The starting design is a 93-residue minibinder that lays its second helix across loops and strands of a thioredoxin-dependent peroxiredoxin from Betaproteobacteria, with support from its first and third helices. All structures and binding effects described here are computed estimates that only experiment could confirm.

Target sequence: MLNAAPDFELESTGNKKFRLATLGKNLVIYFYPKDDTPGCTDESLQFRDLYAEFSKMGCEIIGISRDSIKSHEKFKEKLSLPFDLLSDSEETVCELYNVIKMKNMYGKQVRGIERSTFVVDKEGNLRKEWRGVKVPNHAAEVLSFVKEL

Starting design: GEKEVKQKVKELFEQMYIDIAKAKKEGDEDKQEEAFLVIVEVIYELLKAYSEELYKEYKKKFKGLFDFIFKNALKLTPEEIEKEINKAIKLLN

Here is the predicted structure of the unmutated complex.
Amino acid sequence: MLNAAPDFELESTGNKKFRLATLGKNLVIYFYPKDDTPGCTDESLQFRDLYAEFSKMGCEIIGISRDSIKSHEKFKEKLSLPFDLLSDSEETVCELYNVIKMKNMYGKQVRGIERSTFVVDKEGNLRKEWRGVKVPNHAAEVLSFVKEL
Amino acid sequence: GEKEVKQKVKELFEQMYIDIAKAKKEGDEDKQEEAFLVIVEVIYELLKAYSEELYKEYKKKFKGLFDFIFKNALKLTPEEIEKEINKAIKLLN
């Protein structure tokens, strides 16, 4: 049984909105904790460096974090990302994809994004997910999966 | 009181060093970043819960130091991070 990826609409870099249901392409969604951090920078650069190969497979890439669109535009420009970043400041899509991890840290209940990646096919079905992602070699692993769709 | 809040903030700075140093030795950049960001947030929440004036005072005092640690976290050795944290602790006096 195929599972439909939950639909959503979010503000996107490039002064536009992104709606999953209207994309019509294979899609990599990577959820990451926060703009400008070393890990998120490395992950985004890995996807950037492989973007042409994803495009050849008819696959788009988007990144999602809770940062503002203003932060995303700066981050995208700094790294010369050829794909868009989406702002989920209300955590709605993060909760929909169940990527919020709750911890008690220093006496505080902390809500953080668990680094996660999803592959959605052009019919809108969720084909693969990675949770608790370790960044080294991750984008290449995702590309290998996409090539086998 | 204020003295008790400052003592709690000092303890959080000490924990920040411990957790960041451990994460650096393990090569775990995500854990290093998480510890820093969460502890900074907790410090500001404690100060603000006590008084808005105290929060504003220490936000100004810590801003440059926190920005420096965050921007340079991967480049700094555990010893260099400890030095910066000790500067922050001295500002509580």

The binder's Gln15, Asp19, Val38 and Ile39 gather around target Tyr106, while its Glu41, Val42 and Glu45 hold target Lys108. Binder Asp30 and Glu34 form salt bridges with target Arg115 and Lys103, respectively. Binder Glu33 hydrogen-bonds to target Thr37, and Leu74, on the third helix, rests against target Pro38.

The first design has glutamate in place of Leu37, and predicted binding is reduced. This second-helix leucine only grazes target Lys34, yet with glutamate the binder cannot be placed reliably. So slight a contact does not explain the loss; perhaps the leucine supports the binder's own fold.

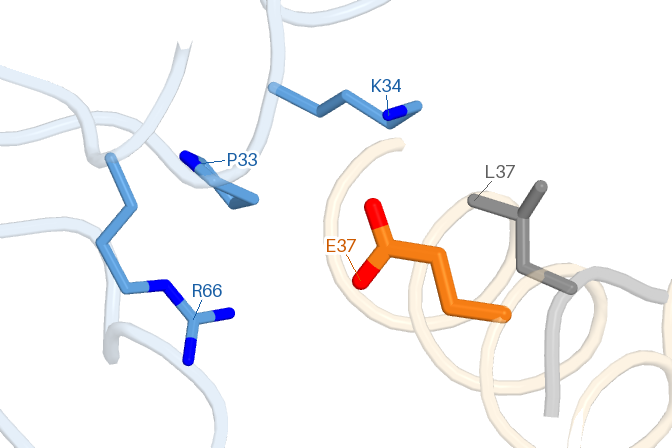
Glutamate (orange) in place of Leu37 (gray), with the variant laid onto the starting pose beside target Pro33, Lys34 and Arg66 (blue). Throughout, dashed lines are the polar contacts of just the one model drawn; the text goes by what most predictions agree on, which may be fewer bonds.

With tyrosine in place of Glu29, the binder far outperforms the starting design in silico. The glutamate, early in the second helix, merely brushes target Gly39. Tyrosine lies against target Gly39, Asp42, Val135 and Pro136 and hydrogen-bonds to Asp42, so a broad, neutral ring appears to suit this partly nonpolar, partly acidic patch. Binder Asp28, Val38 and Phe70 also gain contacts with target Lys134, Lys108 and Pro38, respectively. This becomes the best design so far, the basis for further edits.

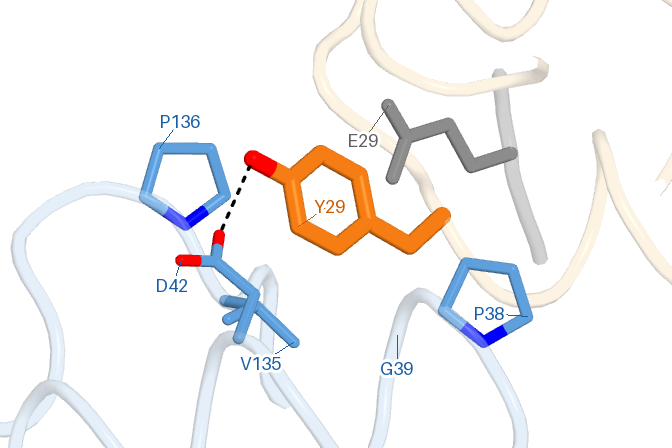
Tyrosine in place of Glu29, with target Gly39, Asp42, Val135 and Pro136.

Isoleucine in place of Ala35 makes that design less likely to bind, by the model. Both side chains reach from the second helix to target Tyr106, and the contacts offer no clear reason for the decline. Alanine stays.

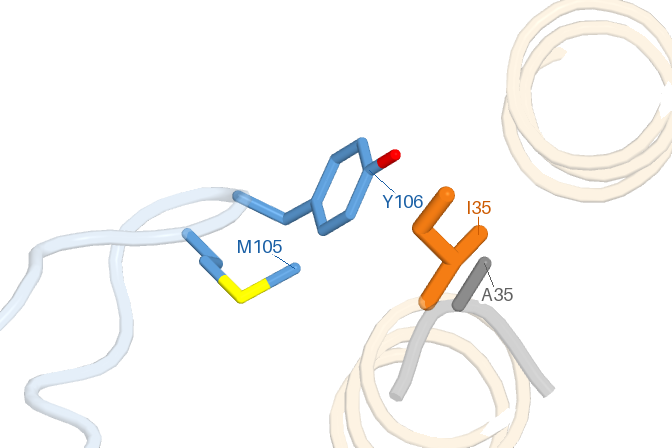
Isoleucine in place of Ala35, with target Met105 and Tyr106.

The next design carries tyrosine in place of Asp28, and predicted affinity falls sharply. Either residue touches target Lys134 from the loop before the second helix, but only aspartate complements the lysine's charge, which may be the difference. A new hydrogen bond from binder Glu33 to the backbone of target Gly39 does not compensate.

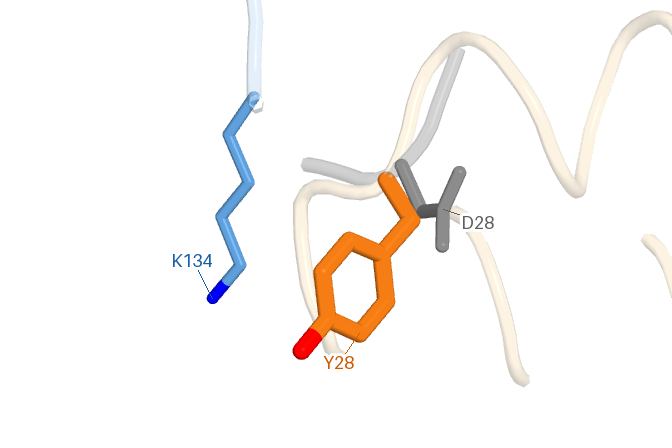
Tyrosine in place of Asp28, beside target Lys134.

With arginine in place of Glu34, the modelled interface deteriorates. This second-helix position keeps its contact with target Met105 and adds Val110, but gives up the salt bridge to Lys103. A positive charge near that lysine is probably unwelcome.

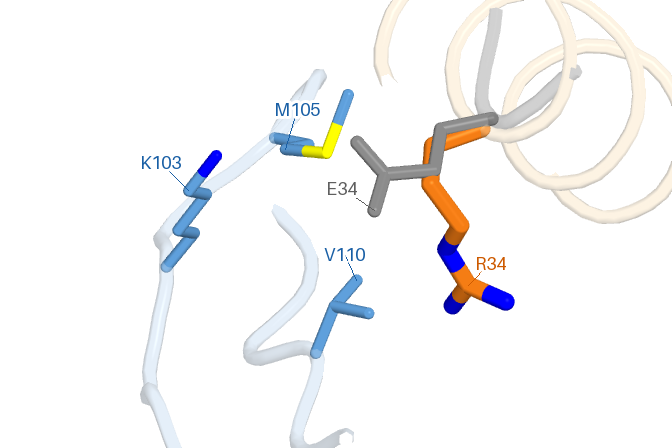
Arginine in place of Glu34, with target Lys103, Met105 and Val110.

Isoleucine in place of Tyr29 reduces predicted binding. It hardly reaches target Gly39 and leaves Asp42, Val135 and Pro136 behind, while the contacts of binder Asp28 with target Lys134 and binder Val38 with target Lys108 lapse. Nonpolar character alone seems insufficient without the ring's reach.

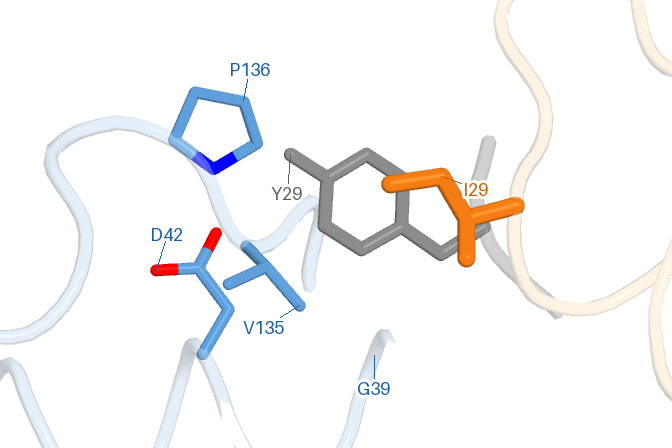
Isoleucine in place of Tyr29, with target Gly39, Asp42, Val135 and Pro136.

A design with glycine in place of Leu74 is far less likely to bind, by the model. Leucine covers the nonpolar ring of target Pro38, whereas glycine makes no lasting contact. Its flexibility may also loosen the third helix.

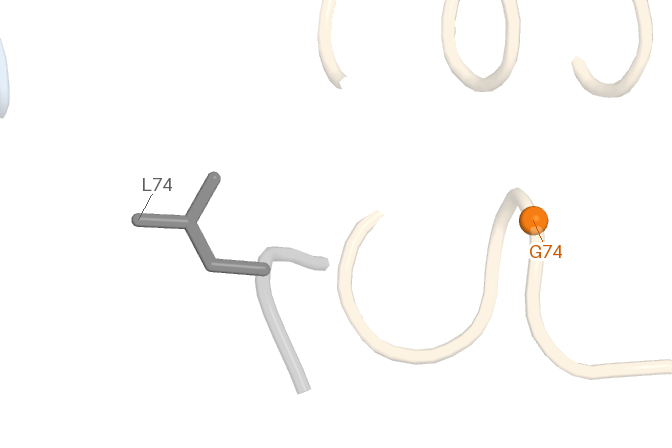
Glycine in place of Leu74, with the earlier binder laid onto the new pose.

Isoleucine in place of Glu34 underperforms the best design so far in silico. It still meets target Met105, but the salt bridge to Lys103 is gone, and binder Val38 loses its own contact with Met105. A side chain that branches close to the backbone may fit awkwardly here.

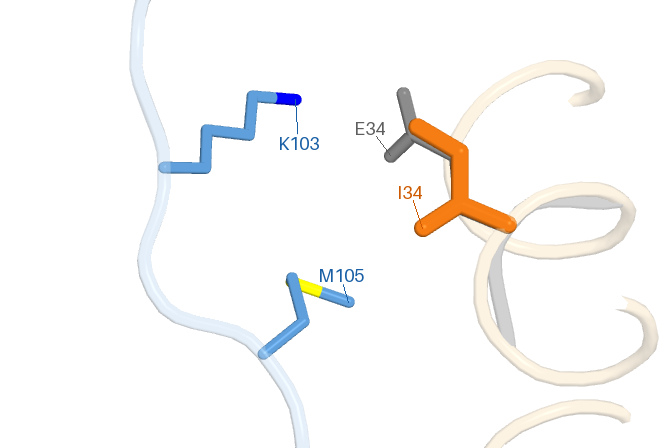
Isoleucine in place of Glu34, with target Lys103 and Met105.

When arginine stands in place of Leu74, predicted affinity falls steeply. Arginine retains contact with target Pro38 and adds a salt bridge to Asp42. However, binder Tyr29 loses its hydrogen bond to that same aspartate and its contact with Gly39, and binder Asp28 parts from target Lys134. The new ion pair seems to compete with existing interactions, and a charged group is probably a poorer cover for proline.

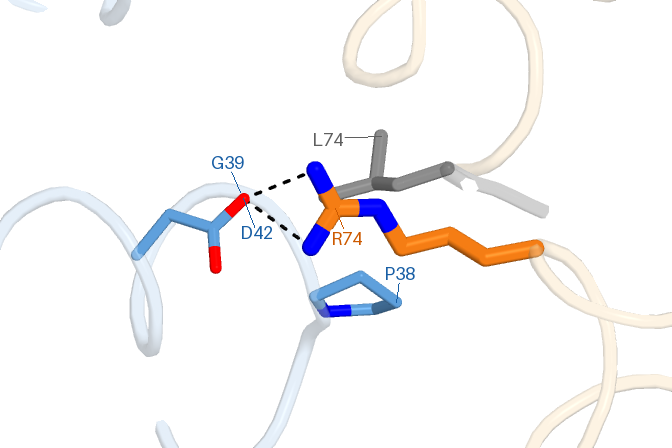
Arginine in place of Leu74, with target Pro38, Gly39 and Asp42.

With leucine in place of Glu34, predicted binding is improved. Leucine gives up the salt bridge to target Lys103 and keeps the contact with Met105, but unlike isoleucine it leaves binder Val38 against that methionine. The salt bridge thus appears dispensable when an uncharged side chain of suitable shape replaces it. Leu34 joins Tyr29 in the best design so far.

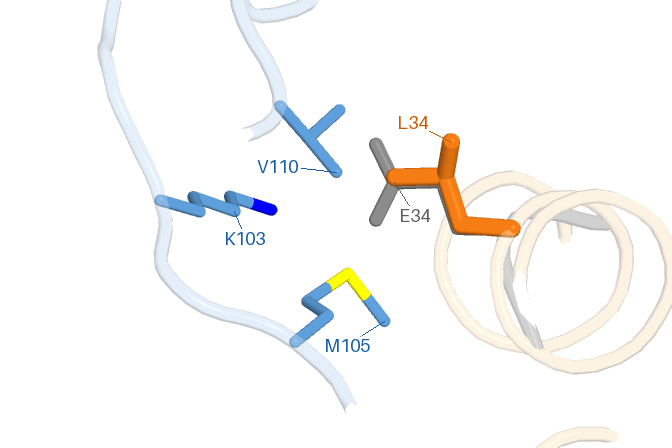
Leucine in place of Glu34, with target Lys103, Met105 and Val110.

Tryptophan in place of Ile39 makes the modelled interface deteriorate severely. The second-helix isoleucine sits against target Tyr106, and with tryptophan no dependable binding arrangement emerges. The large indole ring may crowd the tyrosine or the binder's own helices.

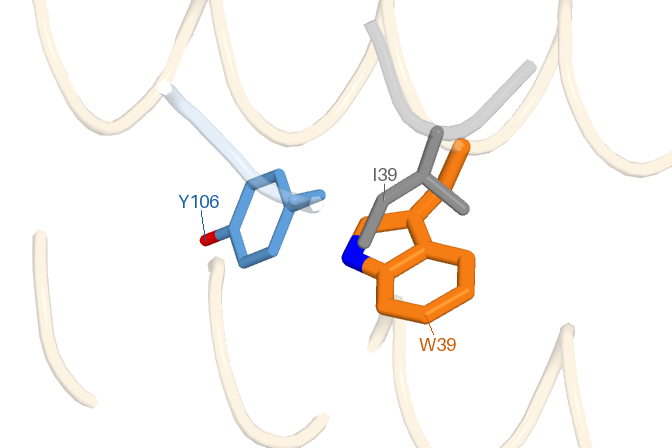
Tryptophan in place of Ile39, beside target Tyr106.

The next design has isoleucine in place of Ala73, and predicted affinity rises. Alanine has no consistent contact with the target, whereas isoleucine reaches from the third helix to target Pro38. Binder Glu33 also settles against Pro38 and hydrogen-bonds to the Gly39 backbone, although binder Ala35 eases away from target Tyr106. Fuller burial of the proline plausibly accounts for the gain, and Ile73 is carried forward.

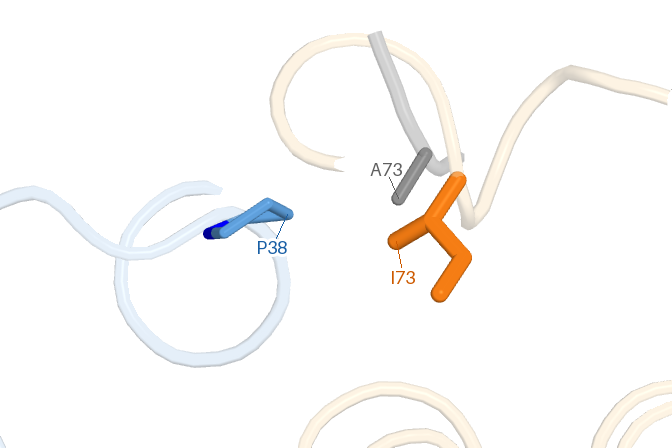
Isoleucine in place of Ala73, beside target Pro38.

Isoleucine in place of Ala35, now alongside Leu34 and Ile73, makes the design more likely to bind, by the model. Here alanine only skims target Met105 and Tyr106, and isoleucine restores close contact with the tyrosine. Binder Asp19 no longer presses against Tyr106, and binder Tyr29 loses its hydrogen bond to target Asp42. The same edit was unfavorable when alanine already met Tyr106, which suggests that extra bulk helps only once there is a gap to fill. Ile35 is kept.

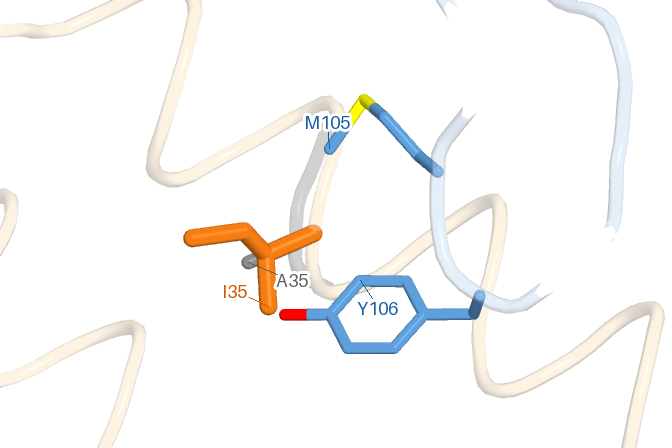
Isoleucine in place of Ala35, near target Met105 and Tyr106.

With lysine in place of Glu45, predicted binding is reduced. The glutamate, far along the second helix, pairs with target Lys108. Lysine finds no stable partner, and binder Val42 also loses Lys108, as might be expected from repulsion between like charges.

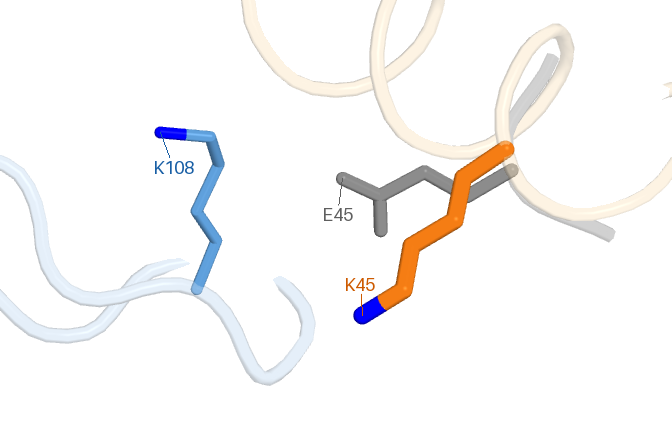
Lysine in place of Glu45, beside target Lys108.

Valine in place of Ile35 leaves predicted binding essentially unchanged. Both branched side chains lie against target Tyr106, so isoleucine's extra carbon seems to matter little. The best design so far retains isoleucine.

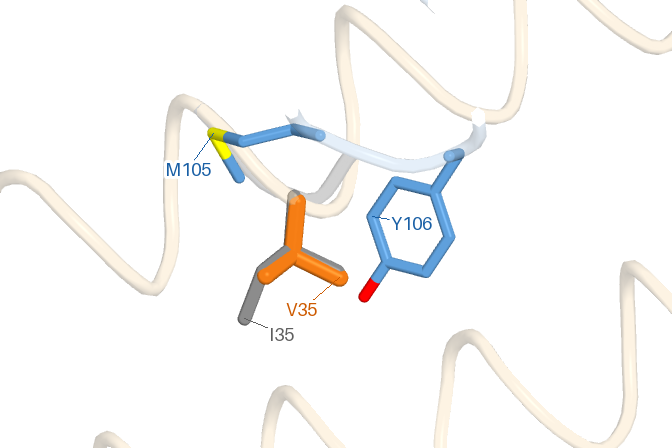
Valine in place of Ile35, with target Met105 and Tyr106.

A design with glutamate in place of Asp30 underperforms in silico by a wide margin. Aspartate, early in the second helix, forms a salt bridge with target Arg115. Glutamate carries the same charge but makes only glancing contacts with target Pro33, Lys103, Ile113, Glu114 and Arg115, probably because its added length misplaces the carboxylate. Binder Tyr29 regains target Gly39 and its hydrogen bond to Asp42, without making up the loss.

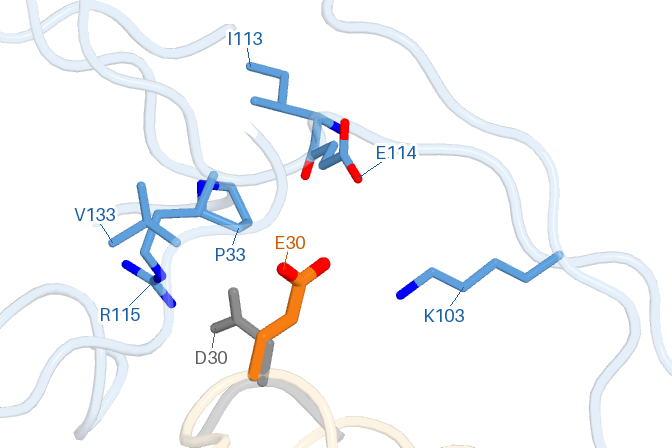
Glutamate in place of Asp30, with target Pro33, Lys103, Ile113, Glu114 and Arg115.

With lysine in place of Tyr29, predicted affinity falls greatly. Tyrosine spans target Asp42, Val135 and Pro136, while lysine just brushes Pro136 and forms no salt bridge with the aspartate. Elsewhere, binder Val38 trades target Lys108 for Val110, and binder Asp19 returns to close contact with target Tyr106. As with isoleucine here, the missing ring is the likely cause.

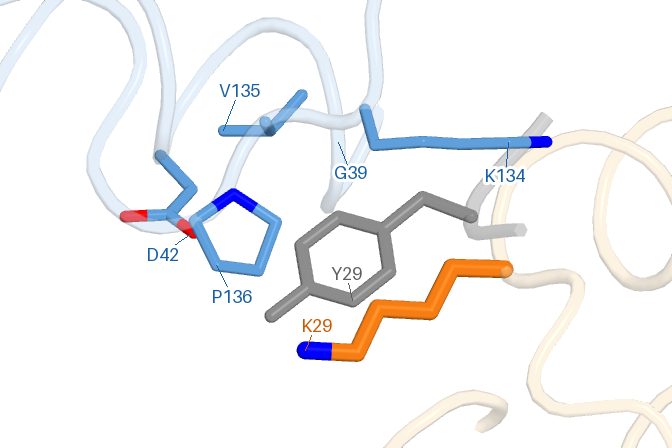
Lysine in place of Tyr29, with target Asp42, Val135 and Pro136.

The best design overall combines tyrosine in place of Glu29, leucine in place of Glu34, and isoleucine in place of both Ala35 and Ala73. It far outperforms the starting design in silico, and its interface is predicted with confidence.

Final design: GEKEVKQKVKELFEQMYIDIAKAKKEGDYDKQELIFLVIVEVIYELLKAYSEELYKEYKKKFKGLFDFIFKNILKLTPEEIEKEINKAIKLLN

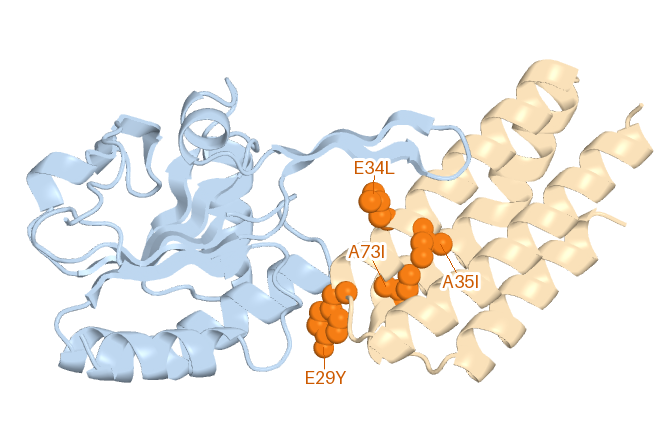
The final complex, with the target in pale blue, the binder in pale orange and the side chains that differ from the start as orange spheres.

Against this target, the predictions favor a helix with a nonpolar middle and acidic residues toward both ends. Binder position 29 does best with tyrosine, spread over target Asp42, Val135 and Pro136. Around target Met105 and Tyr106, the preference is for moderate aliphatic side chains: binder Leu34, Val38 and Ile39, with isoleucine or valine at 35 once Leu34 and Ile73 are present. Target Pro38 is covered by binder Glu33, Phe70 and Leu74, and isoleucine at 73 is favored too, although its own contact does not clearly persist in the final model. The target's positive charges call for acids, with binder Asp28 facing Lys134, the short Asp30 facing Arg115, and Glu41 and Glu45 facing Lys108.

In the binder, the predictions argue against positive charge at 29, 34, 45 or 74, large rings at 28 or 39, isoleucine at 29 or 34, glutamate at 30 or 37, and glycine at 74. Length and branching appear to count as much as chemical class, since leucine and isoleucine at 34, like aspartate and glutamate at 30, are not interchangeable in the model.